The starting design is a 73-residue minibinder with three helices, modelled against an HTH MarR-type domain-containing protein from Chloroflexota. All structures here are models, and every verdict on binding comes from calculation rather than experiment.

Target: MSSDSTSFSESSRRAFGQIIHLSMRNFWHFTREQGLSMAQIIALRQLYHQGEAGGCSVSHIGERLGVTNAAVSQSLDKLVHQGLVERKENPHDRRSKQISLTLEGEKMLKKSMRVQRSWIDELSTKLSVEEQAQIESAFRLLSKKINEME

Starting binder: MDLEEAMEKFFIALMRLGKKLSKSKDKPTREELEKMAREAYNDFFDFGEEPSEEEVERNAEAIEEIFEMEKNQ

The two are predicted to dock like this:
Amino acid sequence: MSSDSTSFSESSRRAFGQIIHLSMRNFWHFTREQGLSMAQIIALRQLYHQGEAGGCSVSHIGERLGVTNAAVSQSLDKLVHQGLVERKENPHDRRSKQISLTLEGEKMLKKSMRVQRSWIDELSTKLSVEEQAQIESAFRLLSKKINEME
Amino acid sequence: MDLEEAMEKFFIALMRLGKKLSKSKDKPTREELEKMAREAYNDFFDFGEEPSEEEVERNAEAIEEIFEMEKNQ
């Protein structure tokens, strides 16, 4: 069994897995500090990804998450109570409330994304200048090769 | 797909699993939920790295949360 191709593939997959672990760990630590559950923070992230003025409906969120409108509504009730989400009347359909982030909800989500990506900063405190340079060069080569694949 | 997107899709997959389980008459034990969480993680990512015990516990809690919400319907 050739160790050369297996070694690179295994090392690469392991490294990506370790990065996933760090990112998810940081994300969950932040979420727990904010007193939020997984369902709550994922619902918040769906609202952030909309980018549309006026937010979106409970049905749209439920469809995206693959859960019932009742489950989405229950999660949103808690988020409204926490001041992270608001319900507004839809001016074009009064039967449907529009769900949108508050300013505080947007601030929290932006911070969560920075925290999720902070593993590189955390790692840099544990690397020598020489090690940082080596990793930097490897990332530049990788990025270049990935761009060529497009 | 970036890392944030992959993580989000994984968590949505956990939520869908919780909904699927809610259609059963039996409530899963914590041990069963943790087993499911580990299997979902390994199936989704396939990086050869096992999730930490903390990650398994949190993912199981996520499945259970959705199970409870859907069961109350």

Binder helix 1 lies across a hydrophobic patch formed by the target's Met24, Phe27, Met38 and Ile42. The loop after helix 2 covers the target's Gly17 and Ile20, and helix 3 runs from target His21 past Trp28 to Thr68. Each candidate is compared with the parent, the best design so far. Substitutions are always in the binder.

The first candidate combines Phe11Leu, Arg58Asp and Ala62Leu. Phe11 sits in the hydrophobic patch, Arg58 lies on target Trp28 near the like charge of Arg32, and Ala62 touches target Met38. The set is predicted to improve binding and becomes the parent. Asp58 forms a salt bridge with target Arg32, while Leu62 reaches target Trp28 and Met38, which the smaller Leu11 vacates. Charge reversal and repacking may both contribute.

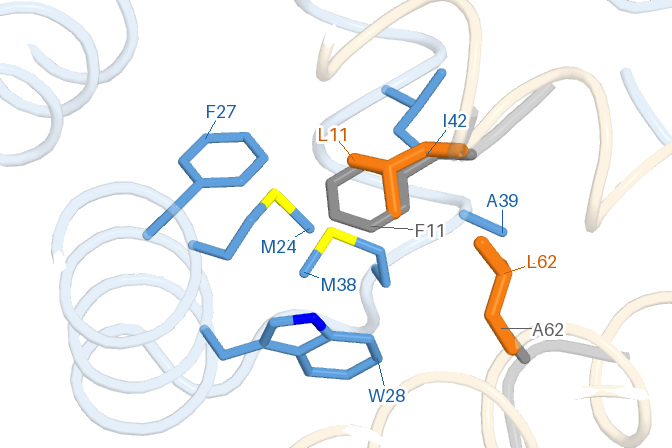
Phe11Leu and Ala62Leu near target Trp28, Met38 and Ile42, with old side chains gray, new ones orange and target residues blue. Here and below, any dashes link polar atoms that lie close in one sampled model; the text goes by what most predictions agree on, which may be fewer bonds.

Next come Met7Gln and Lys19Arg in helix 1. Met7 rests against target Ile20, Ser23, Met24 and Gln116, and Lys19 against target Val67. Predicted affinity is higher, so both are carried forward. Gln7 hydrogen-bonds to target Ser23 and Gln116, and Arg19 to the backbone of target Gly66. Each probably satisfies polar groups bordering the patch.

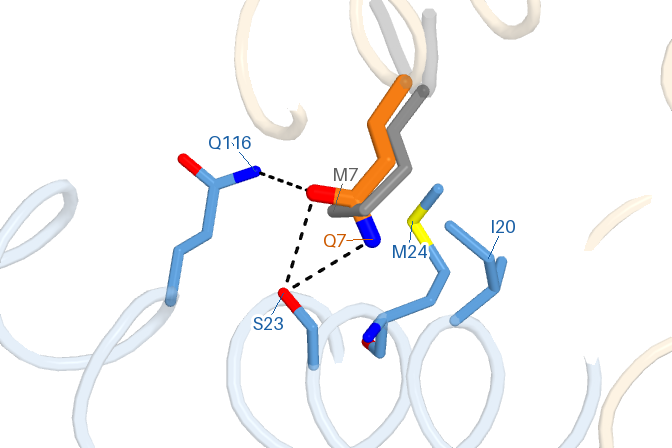
Met7Gln among target Ile20, Ser23, Met24 and Gln116.

Glu49Val removes a salt bridge from the loop to target Arg14, and Asn59Met changes a residue grazing target Trp28. The calculation disfavors the pair. Val49 touches target Arg14 and Gly17, but Met59 gains nothing, so the lost charge pairing may go uncompensated.

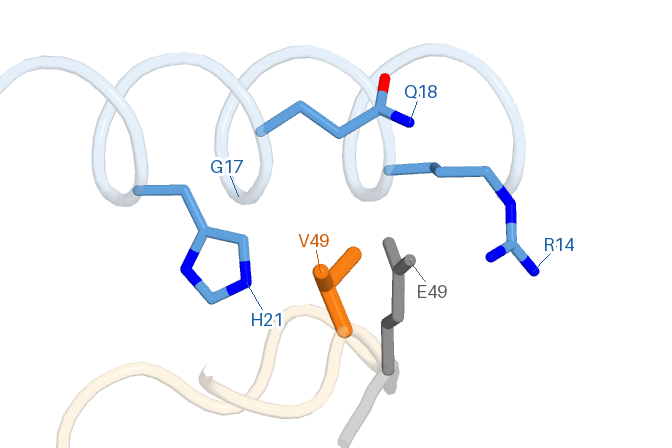
Glu49Val beside target Arg14 and Gly17.

The fourth candidate carries Glu8Met, Phe45Ile and Leu62Gly. Glu8 bonds with target Arg45, Gln46 and His49, Phe45 touches target Ile20, and Leu62 covers target Trp28, Met38 and Ala39. It is expected to be a weaker binder. Ile45 keeps its contact, but Met8 loses the polar bonds and Gly62 most of the packing; either loss could be responsible.

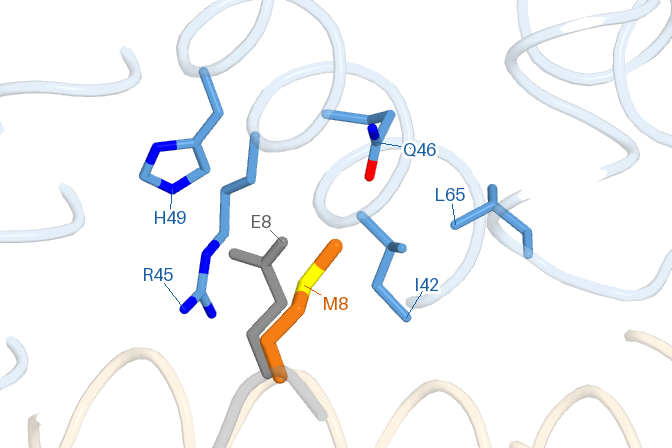
Glu8Met near target Arg45, Gln46 and His49.

Glu55Leu, Met69Leu and Gln73Asn alter helix 3 and the tail. Glu55 hydrogen-bonds to target His21, Met69 touches target Ala71 and Gln74, and Gln73 touches target Ala70. Predicted affinity is essentially unchanged, and the parent stays. Leu55 trades the hydrogen bond for contact with target Met24, while the other two keep their partners.

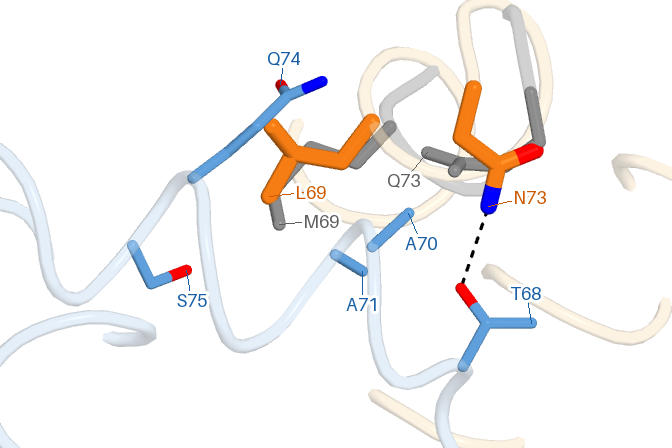
Met69Leu and Gln73Asn beside target Ala70, Ala71 and Gln74.

The sixth candidate has Glu4Tyr, Leu11Ala and Glu65Asp. Glu4 pairs with target Arg117, Leu11 fills the patch, and Glu65 hydrogen-bonds to target Ser37. These substitutions are predicted to impair binding. Tyr4 reaches target Met113 but loses the salt bridge, Ala11 retains only target Ile42, and Asp65 hardly reaches its partner. Both shortened side chains probably leave gaps.

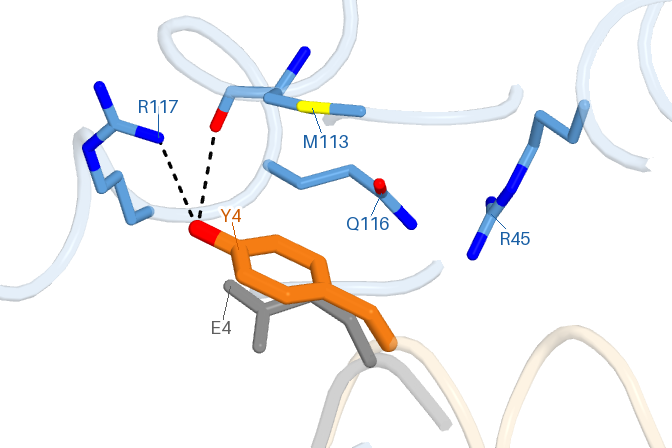
Glu4Tyr near target Met113, Gln116 and Arg117.

Leu11Ile changes the same patch residue, alongside Arg19Gly and Asp58Val, which replace the partners of target Gly66 and Arg32. Predicted affinity is lower. Ile11 keeps leucine's contacts, so the likelier causes are that Gly19 leaves the interface and Val58 cannot form a salt bridge.

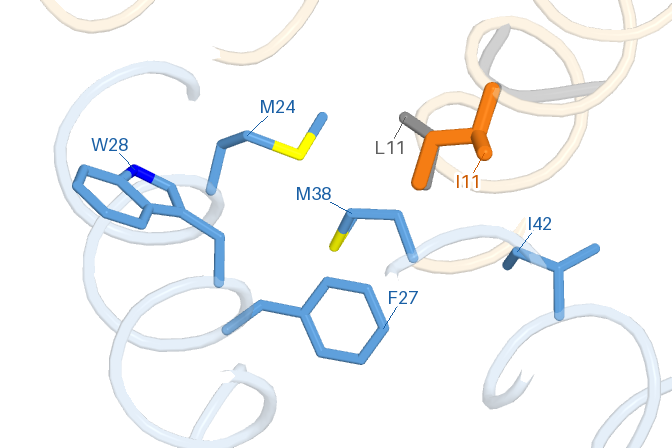
Leu11Ile among target Met24, Phe27, Met38 and Ile42.

In the eighth candidate, Asp46Pro changes a loop residue grazing target Arg13, while Glu55Leu and Asp58Phe remove bonds to target His21 and Arg32. The calculation finds little difference, and the parent is retained. Pro46 makes no lasting contact, Leu55 reaches target Met24, and Phe58 spreads over target Trp28, His29 and Arg32. Added packing may offset the lost polar bonds.

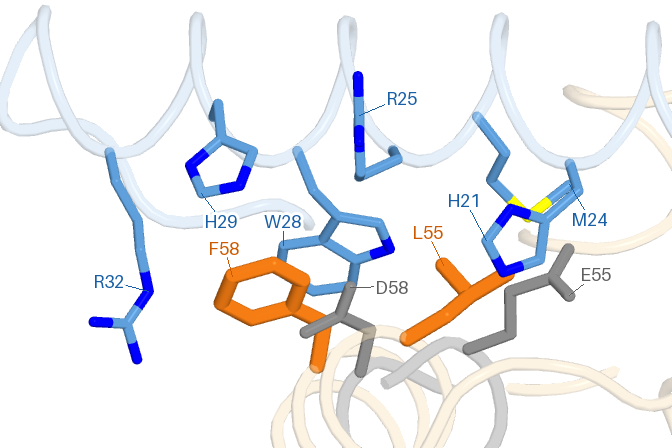
Asp58Phe and Glu55Leu along target His21, Met24, Trp28 and Arg32.

Glu4Gln and Glu61Gln neutralize acids paired with target Arg117 and Arg32, respectively. Binding is predicted to weaken. Gln4 keeps a hydrogen bond to its arginine, whereas Gln61 only brushes target Met38. Because side-chain size hardly changes, charge seems to matter at one or both sites.

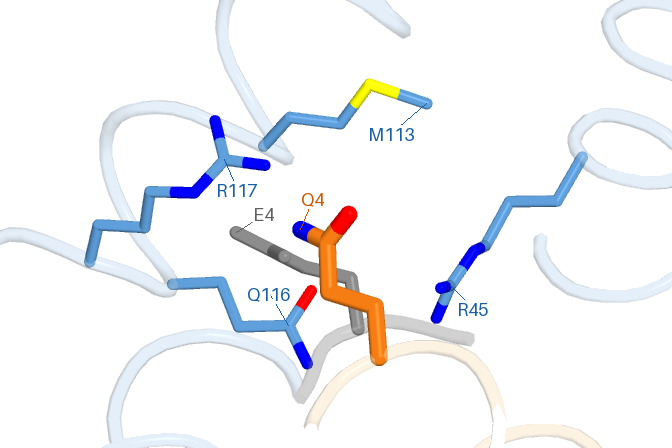
Glu4Gln beside target Gln116 and Arg117.

The tenth candidate joins Glu8Asp, Glu49Ala and Asp58Glu, at acids paired with target Arg45, Arg14 and Arg32, respectively. It is disfavored by the calculation. Glu58 preserves its contacts, but Ala49 loses touch, and Asp8 keeps the salt bridge without reaching target Gln46 or His49. Length may therefore matter as well as charge.

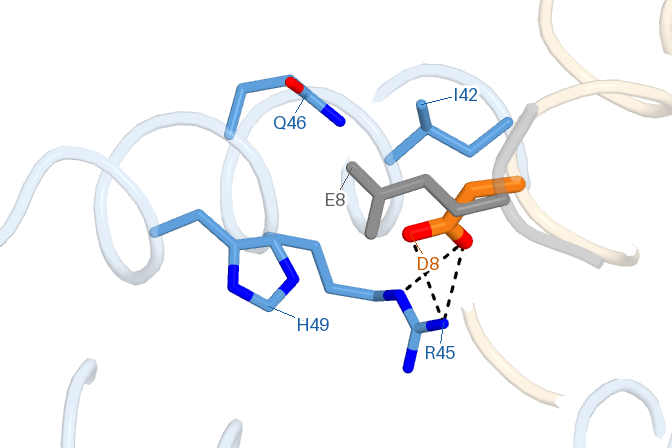
Glu8Asp near target Arg45, Gln46 and His49.

Glu49Val, Glu55Leu and Gln73Asn now appear together, replacing residues that contact target Arg14, His21 and Ala70. This candidate is expected to be a stronger binder and becomes the parent. Val49 lies on target Arg14, Gly17 and Gln18, and Asn73 keeps its contact. Leu55 meets target Met24, as do binder Phe10 and Phe45, suggesting a more continuous hydrophobic surface. Each substitution appeared earlier without a predicted gain, so the benefit seems to depend on the combination.

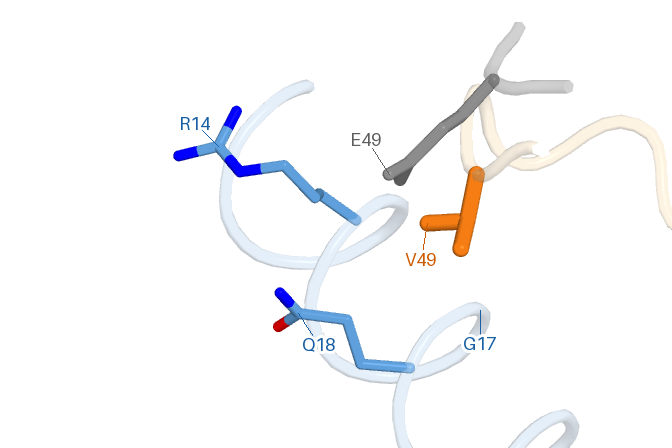
Glu49Val against target Arg14, Gly17 and Gln18.

The twelfth candidate carries Phe10Arg, Phe45Leu and Met69Leu. Both phenylalanines touch target Met24, Phe45 also touches Ile20, and Met69 lies on target Ala71 and Gln74. Predicted affinity is far lower. Neither Arg10 nor Leu45 holds a target contact. Leu69 keeps its partners and was tolerated in the fifth candidate, which points to the loss of one or both aromatic rings.

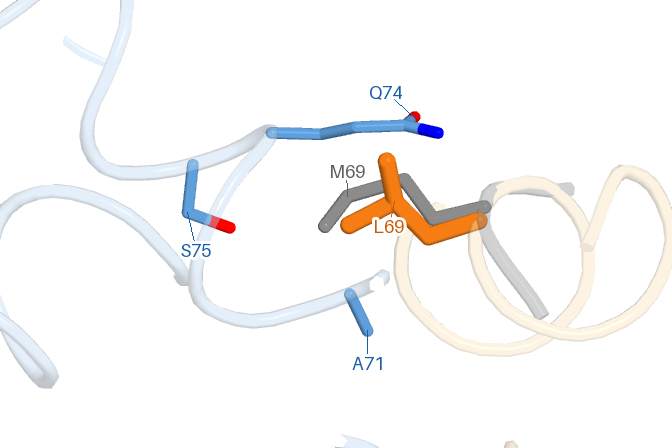
Met69Leu beside target Ala71 and Gln74.

Ser52Asn and Glu70Ala replace residues that hydrogen-bond to target His21 and Thr68, respectively. The pair is predicted to impair binding. Asn52 maintains its bonds, but Ala70 cannot engage either the side chain or the backbone of the threonine, making it the likelier cause.

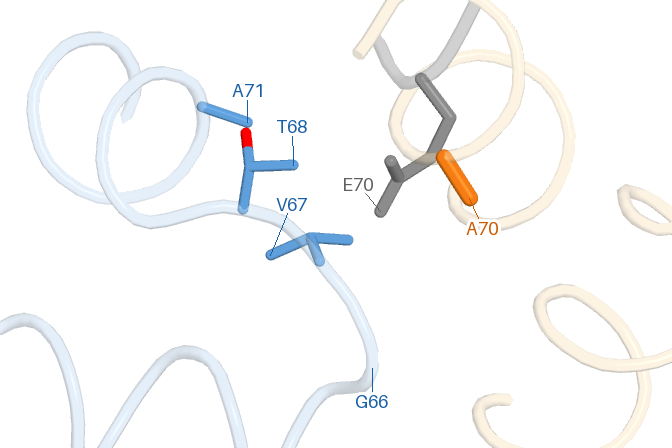
Glu70Ala near target Val67 and Thr68.

Next are Glu8Gln, Met15Leu and Glu50Gln. Glu8 binds target Arg45, Gln46 and His49, Met15 touches target Ala39, Ile42 and Leu65, and Glu50 grazes target His21. A weaker binder is expected. Gln8 bonds only to the arginine, without a salt bridge, Leu15 loses the alanine, and Gln50 remains peripheral. The helix 1 losses probably dominate.

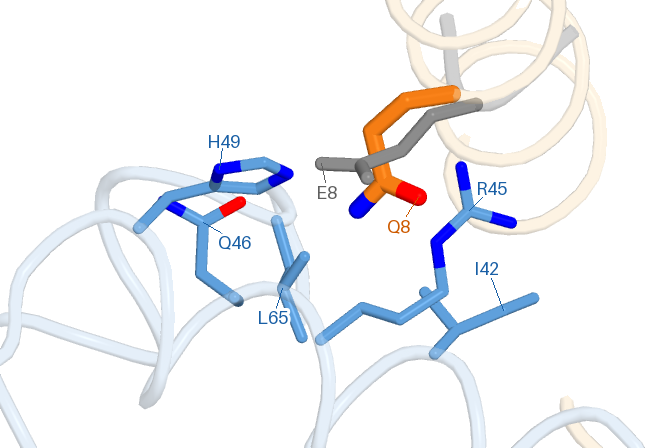
Glu8Gln near target Arg45, Gln46 and His49.

Glu4Met and Leu55Ala replace the partner of target Arg117 and the side chain covering target His21 and Met24. The calculation disfavors them. Met4 adds contact with target Met113 but gives up the salt bridge. Ala55 loses touch, and binder Phe45 and Val49 shed contacts too, suggesting that Leu55 supports the loop's packing.

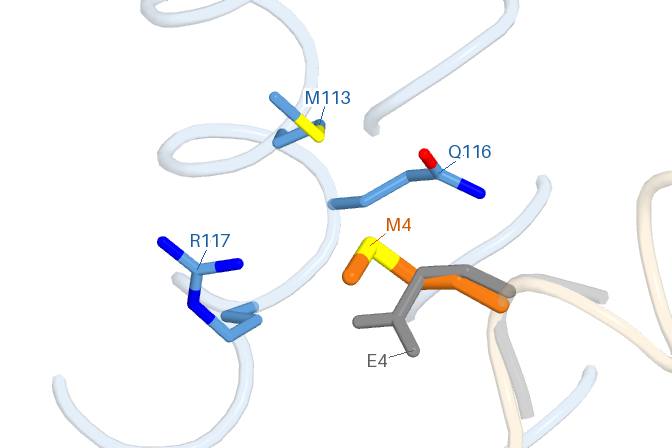
Glu4Met among target Met113, Gln116 and Arg117.

The sixteenth candidate pairs Pro51His, at a loop residue brushing target His21, with Glu70Leu, at the partner of target Thr68. Predicted affinity falls sharply. His51 makes no stable contact, and Leu70 loses the hydrogen bonds. These losses alone do not explain so large a drop; removing proline may also unsettle the loop.

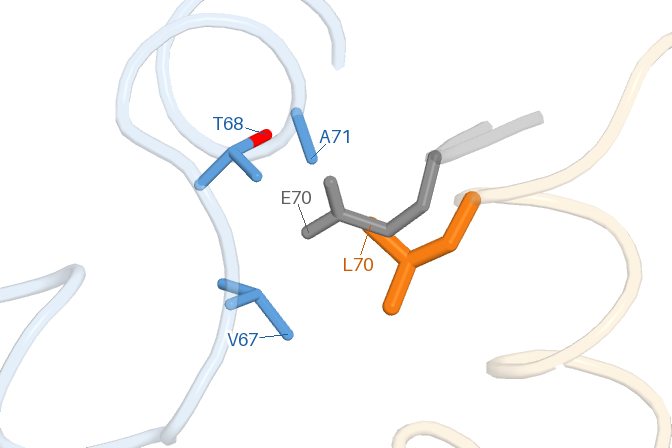
Glu70Leu near target Thr68 and Ala71.

Leu3Ile, Gln7Leu and Asp58Tyr follow. Leu3 touches target Ile20, Gln7 hydrogen-bonds to target Ser23, Gln116 and the Ile20 backbone, and Asp58 pairs with target Arg32. Binding is predicted to suffer. Ile3 shifts to target Phe16, Tyr58 replaces the salt bridge with packing and a hydrogen bond, and Leu7 makes only nonpolar contacts. Since an aromatic residue at 58 was tolerated earlier, position 7 is a plausible cause.

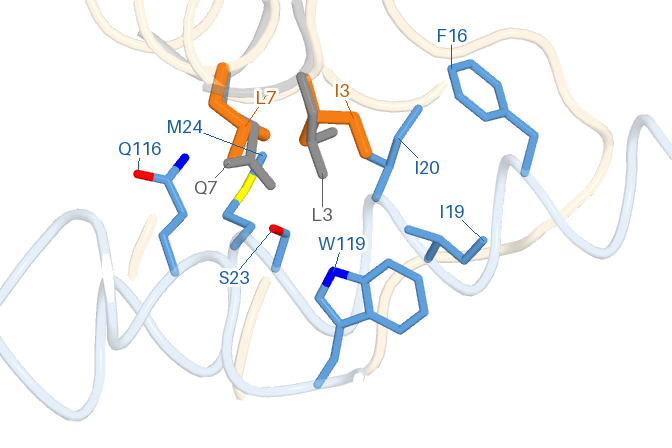
Gln7Leu and Leu3Ile near target Phe16, Ile20, Ser23 and Gln116.

Ser52Thr and Asp58Met change the residues bonded to target His21 and Arg32. This candidate is expected to bind more weakly. Thr52 scarcely meets the histidine, and Met58 keeps only target Trp28, so both appear to surrender polar bonds for little return.

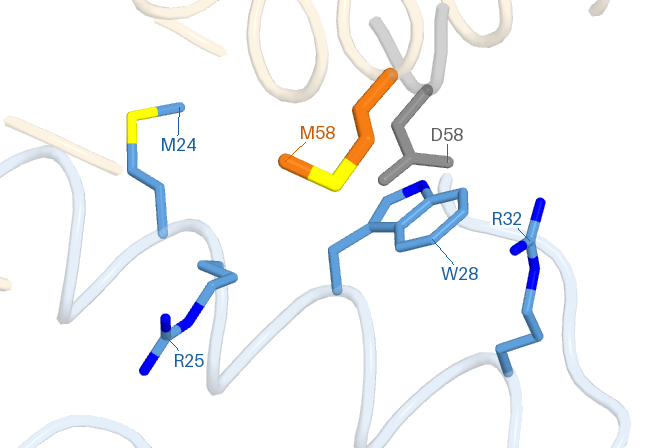
Asp58Met beside target Trp28 and Arg32.

The best design is the eleventh candidate, which has a confidently modelled interface and is predicted to bind far better than the start. It carries Met7Gln, Phe11Leu, Lys19Arg, Glu49Val, Glu55Leu, Arg58Asp, Ala62Leu and Gln73Asn.

Final binder: MDLEEAQEKFLIALMRLGRKLSKSKDKPTREELEKMAREAYNDFFDFGVEPSEELVEDNAELIEEIFEMEKNN

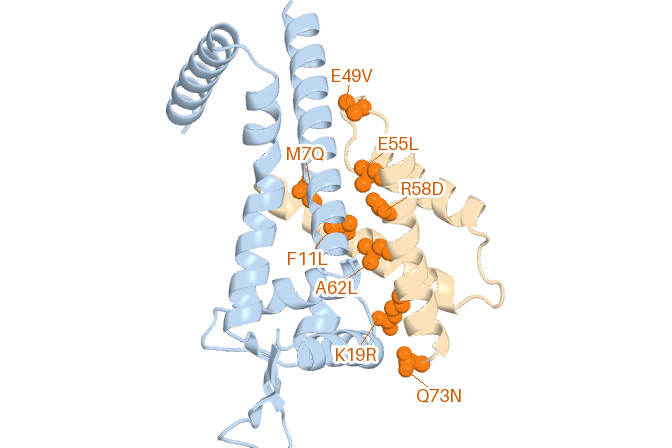
The final complex, with the target pale blue, the binder pale orange and side chains that differ from the start as orange spheres.

For this target, the predictions favor a well-filled hydrophobic center with a polar rim, though grouped substitutions leave individual contributions uncertain. Binder Leu11, Met15, Leu55 and Leu62, with Phe10 and Phe45, cover the target surface from Ile20 to Ile42. Val49 is favored in company with Leu55 and Asn73. Acids at binder positions 4, 8, 58 and 61 meet the target's Arg117, Arg45 and Arg32, and glutamate's reach appears useful at 8. Binder Gln7, Arg19, Ser52, Glu65 and Glu70 supply hydrogen bonds, with glutamate at 70 suited to target Thr68. The predictions generally discourage shrinking the central side chains, replacing the two phenylalanines, placing positive charge beside target Arg32, or giving up a polar bond without gaining substantial packing.